Substitutions in a nanobody against a Modestobacter DNA topoisomerase

The binder covers a mostly helical surface of DNA topoisomerase (ATP-hydrolyzing) from Modestobacter sp. Leaf380, where hydrophobic side chains lie among charged ones beside a stretch of loop. All structures here are predicted, and all effects on binding are computed from them rather than measured.

Target sequence, possibly a single domain: MVFPETEDDRSSTRRRVRQSAPSTMISPMTTPAKTRRRLEQRVYFLSALAQAGDHRAAVLGIVERSADRAAAVTGLRAQFGWEDLQARAVLSQQLEAWAQDRRADVATDLADARAALADLG

Starting nanobody: QVQLVESGGGLVQAGGSLRLSCAASGRTTSINDMGWFRQAPGKEREFVAVVDGFGFLTDYAHSVKGRFTISRDNAKNTVYLQMNSLKPEDTAVYYCAVEVIVRRRLEWDYWGQGTQVTVSS

This is the structural model for those sequences.
């Protein structure tokens, strides 16, 4: 009885409005069959975004010289070895994603995703 | 922290269509997948649809496949659920949710307040 004060769960920082806050109520009802595959997909995209953030001038140069989006995808894949969806993810970012805080967030999210994937191992 | 604001619910006749919207704000770069769930009276909350962080990959509950389409506009940090060919069985409170990594696990930690969809016969 002494422990229940997990009203930390109920802390206003997390929360939300009138409905009860279902912070971890979701159980395994999902059509993505495996958490591993979803984490691998997240690492797949975040690694390209992190790499793009570290090579902003190269990415910009390729895009600037490209006649259209398809040419930009081709150029990015050639330069960085990215797959089609990775190059498209990089191209779909807003320029503000290259701000220092946003690049730090990508690095953190990538590290977190990698750690989560390793914990499944 | 991520905040979710839903809109678009309402009353519609069977066979009709509705489009739900859910706008995310806050630290949206930490979001993995975004999804829609629903809960009918007396039933457990069930998965409806999910889309990845870039809008490229989607999945659906069997009961809605072919009728519902999830999409994502990352410039607005908004996910949509286009619901066509609605049936009375689709009547439920629909919740938007975002999946984040918490303690090295993927969890659906942030939820909207829900929006009622009622399909009359």
């Amino acid at each position: 009885m002494v422990f229940p004060e997990t009203e930390d769960d109920r802390s206003s920082t997390r929360r939300r409005v009138r409905q009860s806050a279902p912070s971890t109520m979701i159980s395994p009802m999902t059509t993505p069959a495996k958490t591993r595959r979803r984490l691998e997909q997240r690492v797949y995209f975040l690694s390209a975004l992190a790499q793009a953030g570290d090579h902003r001038a190269a990415v910009l140069g390729i895009v600037e010289r490209s006649a259209d989006r398809a040419a930009a995808v081709t150029g990015l894949r050639a330069q960085f070895g990215w797959e089609d969806l990775q190059a498209r993810a990089v191209l779909s970012q807003q320029l503000e994603a290259w701000a220092q805080d946003r690049r730090a967030d990508v690095a953190t999210d990538l590290a977190d995703a990698r750690a989560a994937l390793a914990d499944l191992g | 922290q991520v905040q979710l604001v839903e809109s678009g619910g309402g009353l519609v006749q069977a066979g009709g269509s509705l489009r739900l919207s859910c706008a995310a704000s806050g630290r949206t770069t930490s979001i993995n997948d975004m999804g829609w769930f629903r809960q009918a009276p007396g039933k457990e909350r069930e998965f409806v649809a999910v889309v990845d962080g870039f809008g490229f990959l989607t999945d659906y509950a069997h009961s809605v496949k072919g009728r519902f389409t999830i999409s994502r506009d990352n410039a607005k940090n908004t996910v949509y659920l286009q619901m066509n060919s609605l049936k009375p069985e689709d009547t439920a409170v629909y919740y938007c949710a975002v999946e984040v990594i918490v303690r090295r696990r993927l969890e659906w930690d942030y939820w909207g307040q829900g929006t009622q969809v009622t399909v009359s016969s």

Numbering is sequential along each chain, not by an antibody scheme. Substitutions are always in the binder, and each variant is compared with the reference, the best design so far.

Initially, the binder's CDR2 residues Phe54 and Phe56 cover target Phe45 and its neighbours. In CDR3, Ile101 and Leu106 meet target Leu39, and Arg104 pairs with target Asp119.

1. F56L+D109P scores level with the reference. In CDR2, Leu56 keeps the phenylalanine's contacts with target Phe45, Arg88 and Ala89 but loses Leu85. In CDR3, proline gives up the aspartate's salt bridge to target Arg14. The pose shifts, and binder Ile31 loses its backbone hydrogen bond to target Arg42. The contacts do not explain why these losses cost so little. Neither substitution is kept.

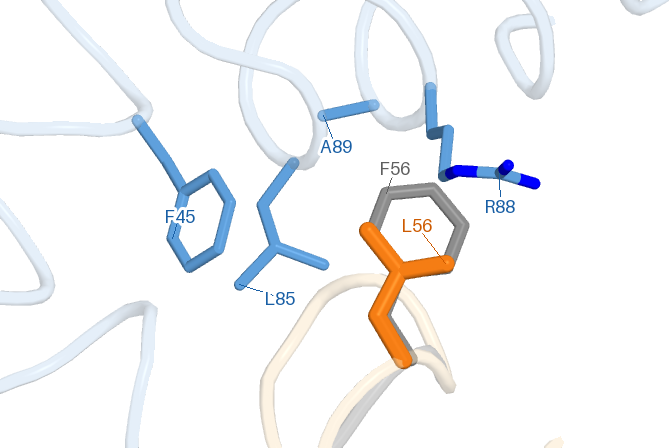
F56L near target Phe45, Leu85, Arg88 and Ala89, with the old binder laid onto the new pose, the old side chain gray, the new one orange and target residues blue. In every panel, a dashed line is a polar contact in that particular model; a bond that most other predictions lack is treated as absent in the text.

2. F54E+R104T+E107Y scores below the reference and cannot be placed reliably on the target. Binder Phe54 had rested against target Phe45, Leu49 and Ala89, and Arg104 had paired with target Asp119, while Glu107 had no stable contact. A charge on that hydrophobic patch and a lost salt bridge are both plausible costs, but they cannot be separated.

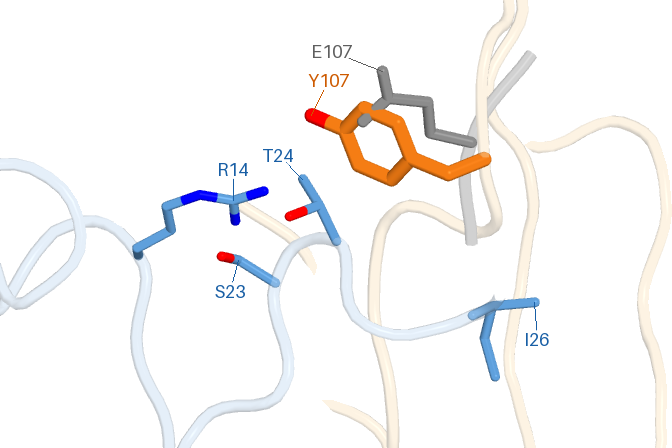
E107Y near target Arg14, Ser23, Thr24 and Ile26, with the variant laid onto the earlier design's pose.

3. W108F scores above the reference and replaces it. The CDR3 tryptophan only grazed target Arg38, whereas phenylalanine lies against Ser27 in the target's loop. The smaller ring may fit there more easily, although the binder also adopts a different pose, so the gain need not be local.

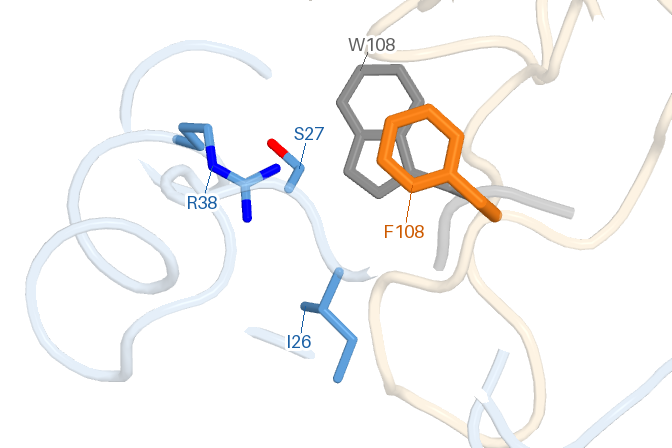
W108F with target Ile26, Ser27 and Arg38.

4. With L57F+E107R, the variant scores above the reference, and both substitutions carry forward. Leu57 in CDR2 had only brushed target Met29 and Gln41, while Phe57 packs against Gln41 and Leu85. In the shifted pose, binder Phe54 picks up target Leu49 and Ala89, and Phe56 picks up target Arg88, though the bridge from binder Asp33 to target Arg38 goes. Position 107 has no stable contact before or after. Fuller CDR2 packing is a likely explanation, but the charge reversal may also contribute.

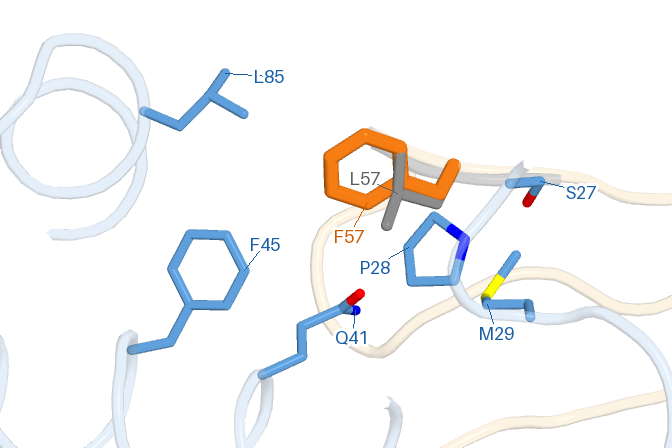
L57F near target Met29, Gln41, Phe45 and Leu85, with the old binder laid onto the new pose.

5. F57W scores far below the reference. Tryptophan leaves target Gln41 and Leu85 for Met29, and binder Asn32 comes away from target Arg42 as the pose moves. The double ring is probably too bulky for the space phenylalanine fills.

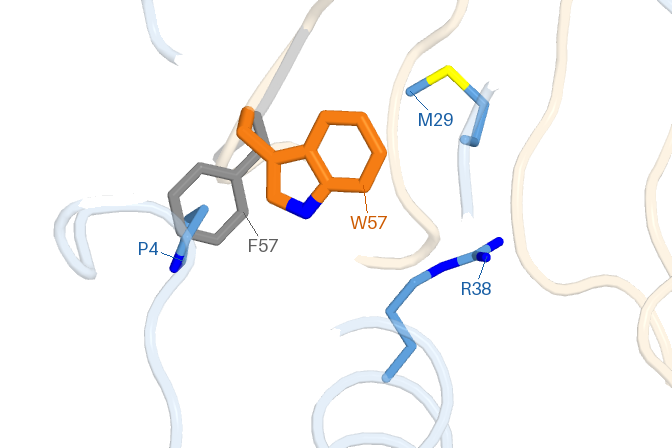
F57W near target Pro4, Met29 and Arg38, with the old binder laid onto the new pose.

6. For T58I, the variant scores well below the reference, a large drop. This CDR2 threonine had no lasting target contact, and isoleucine merely skims target Arg10. In the altered pose, binder Ile101 loses target Ala116, while Thr29 and Asp33 gain polar contacts with target Asp105 and Arg38, respectively. These exchanges hardly explain the drop; perhaps threonine helps shape CDR2.

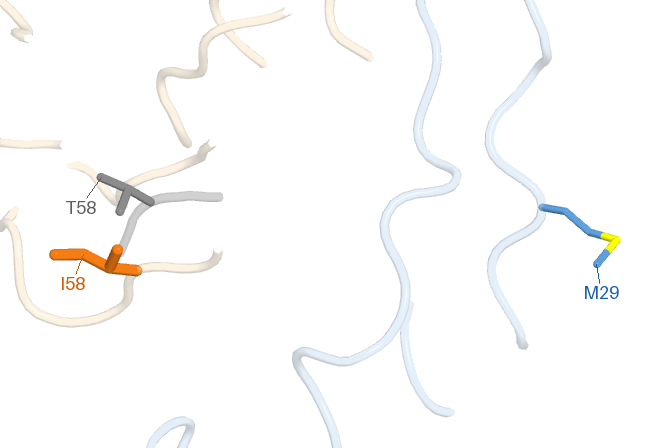
T58I with target Met29.

7. F54M scores far below the reference. Methionine touches the same target residues, Phe45, Leu49 and Ala89, and the shifted pose even adds contacts from binder Asp33 to target Arg38 and from Phe47 to target Met29. The contacts alone do not account for the loss, but a flat, rigid ring may cover this patch better than a flexible chain.

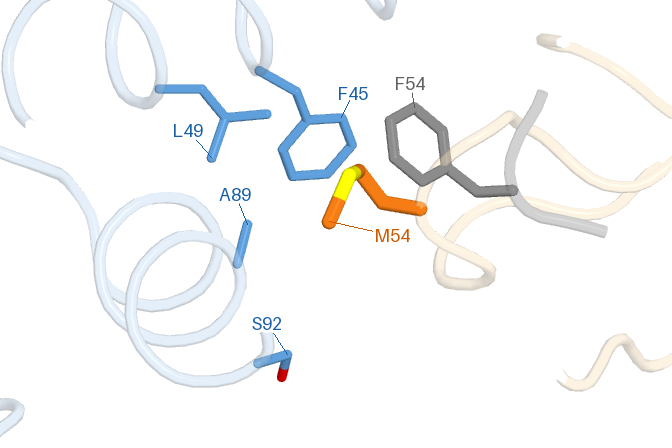
F54M with target Phe45, Leu49, Ala89 and Ser92.

8. I31T gives a variant that scores above the reference and takes its place. In CDR1, isoleucine lightly touched target Arg42. Threonine, in a different pose, lightly touches target Arg42, Leu46, Leu49 and Asp109. A smaller, partly polar side chain may suit this mixed surface, though such faint contacts are weak evidence.

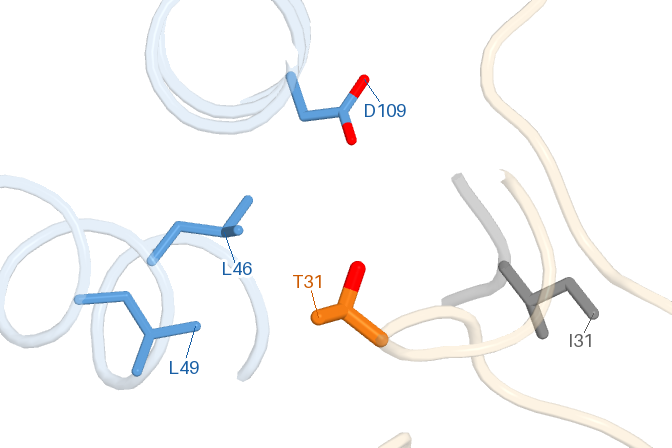
I31T near target Leu46, Leu49 and Asp109, with the old binder laid onto the new pose.

9. D52G+R104H scores below the reference. Glycine removes a glancing CDR2 contact with target Phe45. His104 still lies along target Ala115, Ala116 and Asp119, but a hydrogen bond to Asp119 replaces the salt bridge. As the pose shifts, binder Arg27 and Thr28 gain contacts. The weaker charge pairing or a looser CDR2 could be responsible.

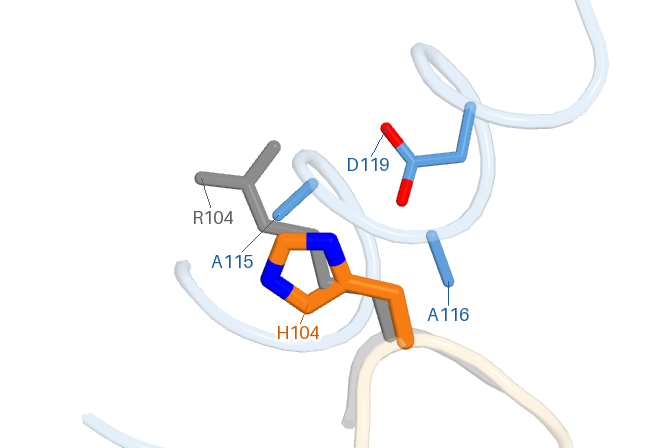
R104H with target Ala115, Ala116 and Asp119.

10. The variant D52V+L106Q+F108E scores far below the reference. Val52 grazes target Gln41 instead of Phe45. Gln106 loses the leucine's packing against target Arg38 and Leu39, and Glu108 loses the ring's light contacts with target Met25 and Arg38. Binder Phe47, Phe57 and Val101's predecessor Ile101 also shed contacts, despite new polar ones in CDR1. Making two hydrophobic CDR3 residues polar probably hurts, though no single substitution can be blamed.

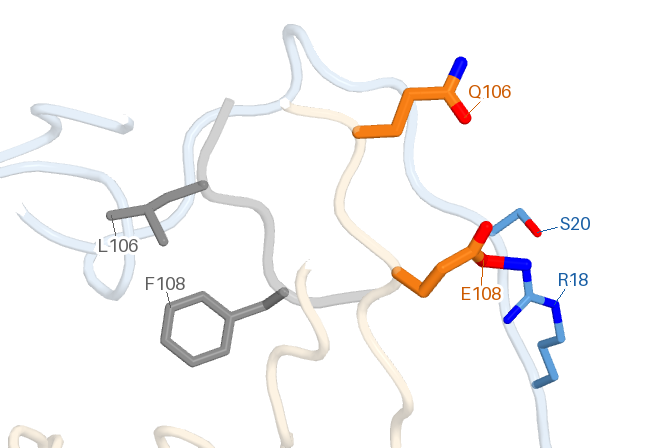
L106Q+F108E near target Arg18 and Ser20, with the old binder laid onto the new pose.

11. R27N scores about the same as the reference and is not kept. The CDR1 arginine bridged to target Asp101 and Asp105 but sat near the like charge of target Arg102. Asparagine makes no stable contact, and framework Arg45 of the binder now meets target Met25. Attraction and repulsion may have roughly cancelled.

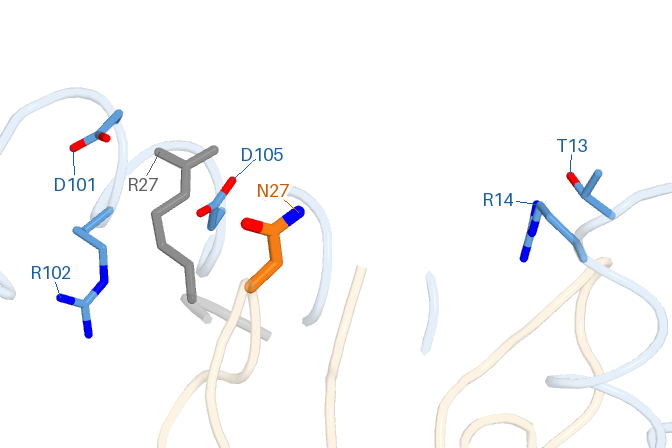
R27N with target Thr13, Arg14, Asp101, Arg102 and Asp105.

12. F56M scores below the reference. The pose shifts, yet methionine retains target Phe45, Leu85 and Arg88. With the partners unchanged, any explanation is tentative: the ring may fit more closely in this pose.

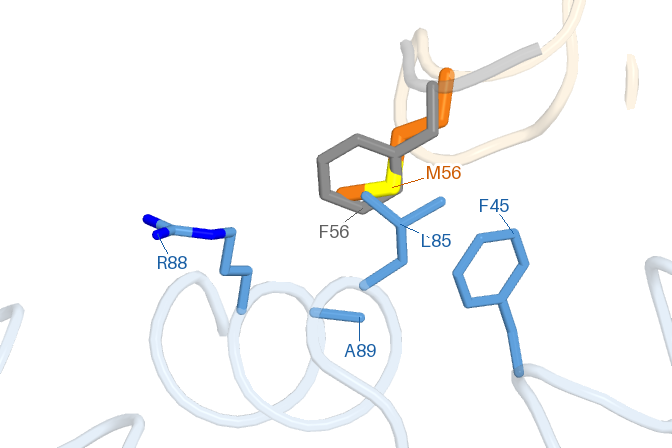
F56M with target Phe45, Leu85, Arg88 and Ala89.

13. Together, F54Y+I101W scores far below the reference. Tyr54 keeps target Leu49 but loses Phe45 and Ala89. Trp101 adds target Ala116 to the isoleucine's Leu39, Asp112 and Ala113, yet its CDR3 neighbours move: Arg104 leaves target Ala115, and Leu106 trades target Leu39 for Arg42. Either the added hydroxyl or the added bulk could disturb the fit.

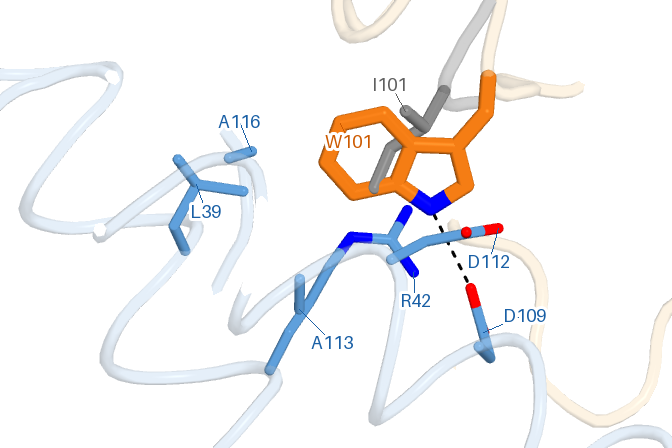
I101W with target Leu39, Arg42, Asp109, Asp112, Ala113 and Ala116.

14. F56L, this time alone, scores far below the reference. Leucine holds target Phe45 and Leu85 but loses Arg88, against which a ring can lie flat. The same substitution made little difference alongside D109P in variant 1, so the value of the ring seems to depend on the pose and the surrounding sequence.

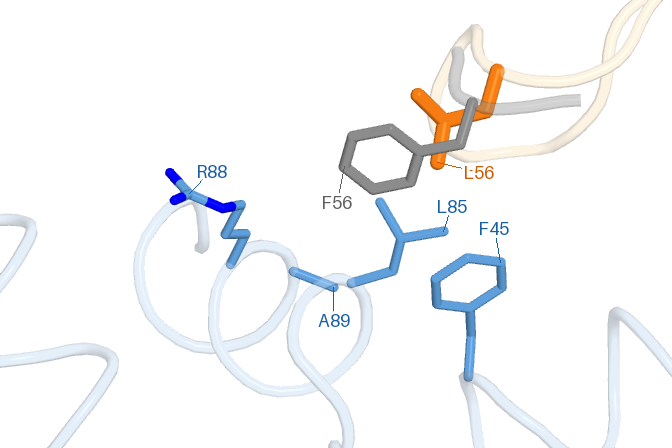
F56L with target Phe45, Leu85, Arg88 and Ala89.

15. I101V+R104K+D109L scores above the reference and is kept. Among these CDR3 residues, Val101 retains target Asp112 but loses Leu39 and Ala113. Lys104 stays against target Ala115 and Asp119, without Ala116 or the salt bridge. Leu109 drops the aspartate's faint contacts with target Arg18 and Met25. In the shifted pose, binder Thr31 gains a backbone hydrogen bond to target Arg42, and framework Phe37 reaches target Met29. A trimmer CDR3 may let the binder settle better, but the credit belongs to the set.

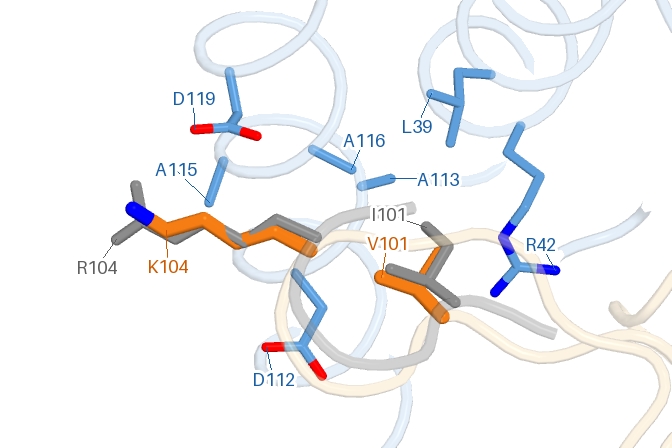
I101V+R104K with target Leu39, Arg42, Asp112, Ala113, Ala115, Ala116 and Asp119.

This last variant is the best overall. It carries I31T+L57F+I101V+R104K+E107R+W108F+D109L, scores far above the start and has a confidently predicted interface.

Final nanobody: QVQLVESGGGLVQAGGSLRLSCAASGRTTSTNDMGWFRQAPGKEREFVAVVDGFGFFTDYAHSVKGRFTISRDNAKNTVYLQMNSLKPEDTAVYYCAVEVVVRKRLRFLYWGQGTQVTVSS

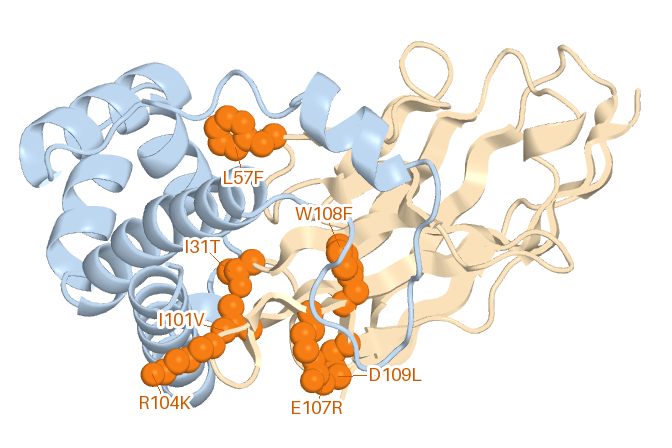
The whole final complex, with the target pale blue, the binder pale orange and side chains that differ from the start as orange spheres.

The predictions favor phenylalanines at binder positions 54, 56 and 57, covering target Phe45 and nearby Gln41, Leu49, Leu85, Arg88 and Ala89. They also favor a small threonine at 31 by target Arg42 and Leu46, and phenylalanine at 108 against the target's loop. Less directly, they support a compact hydrophobic residue at 101 and leucine at 106 against target Leu39.

Around this packing, the final model pairs binder Asp33 and Glu99 with target Arg38, Asp59 with target Lys34, and Arg105 with target Asp119, which Lys104 also touches. Binder Arg27 bridges to target Asp105 but appears dispensable. The predictions argue against methionine at 54, methionine or leucine at 56 in the later poses, tryptophan at 57 and isoleucine at 58. From combined substitutions only, they also caution against glutamate or tyrosine at 54, tryptophan at 101 and polar residues at 106 and 108.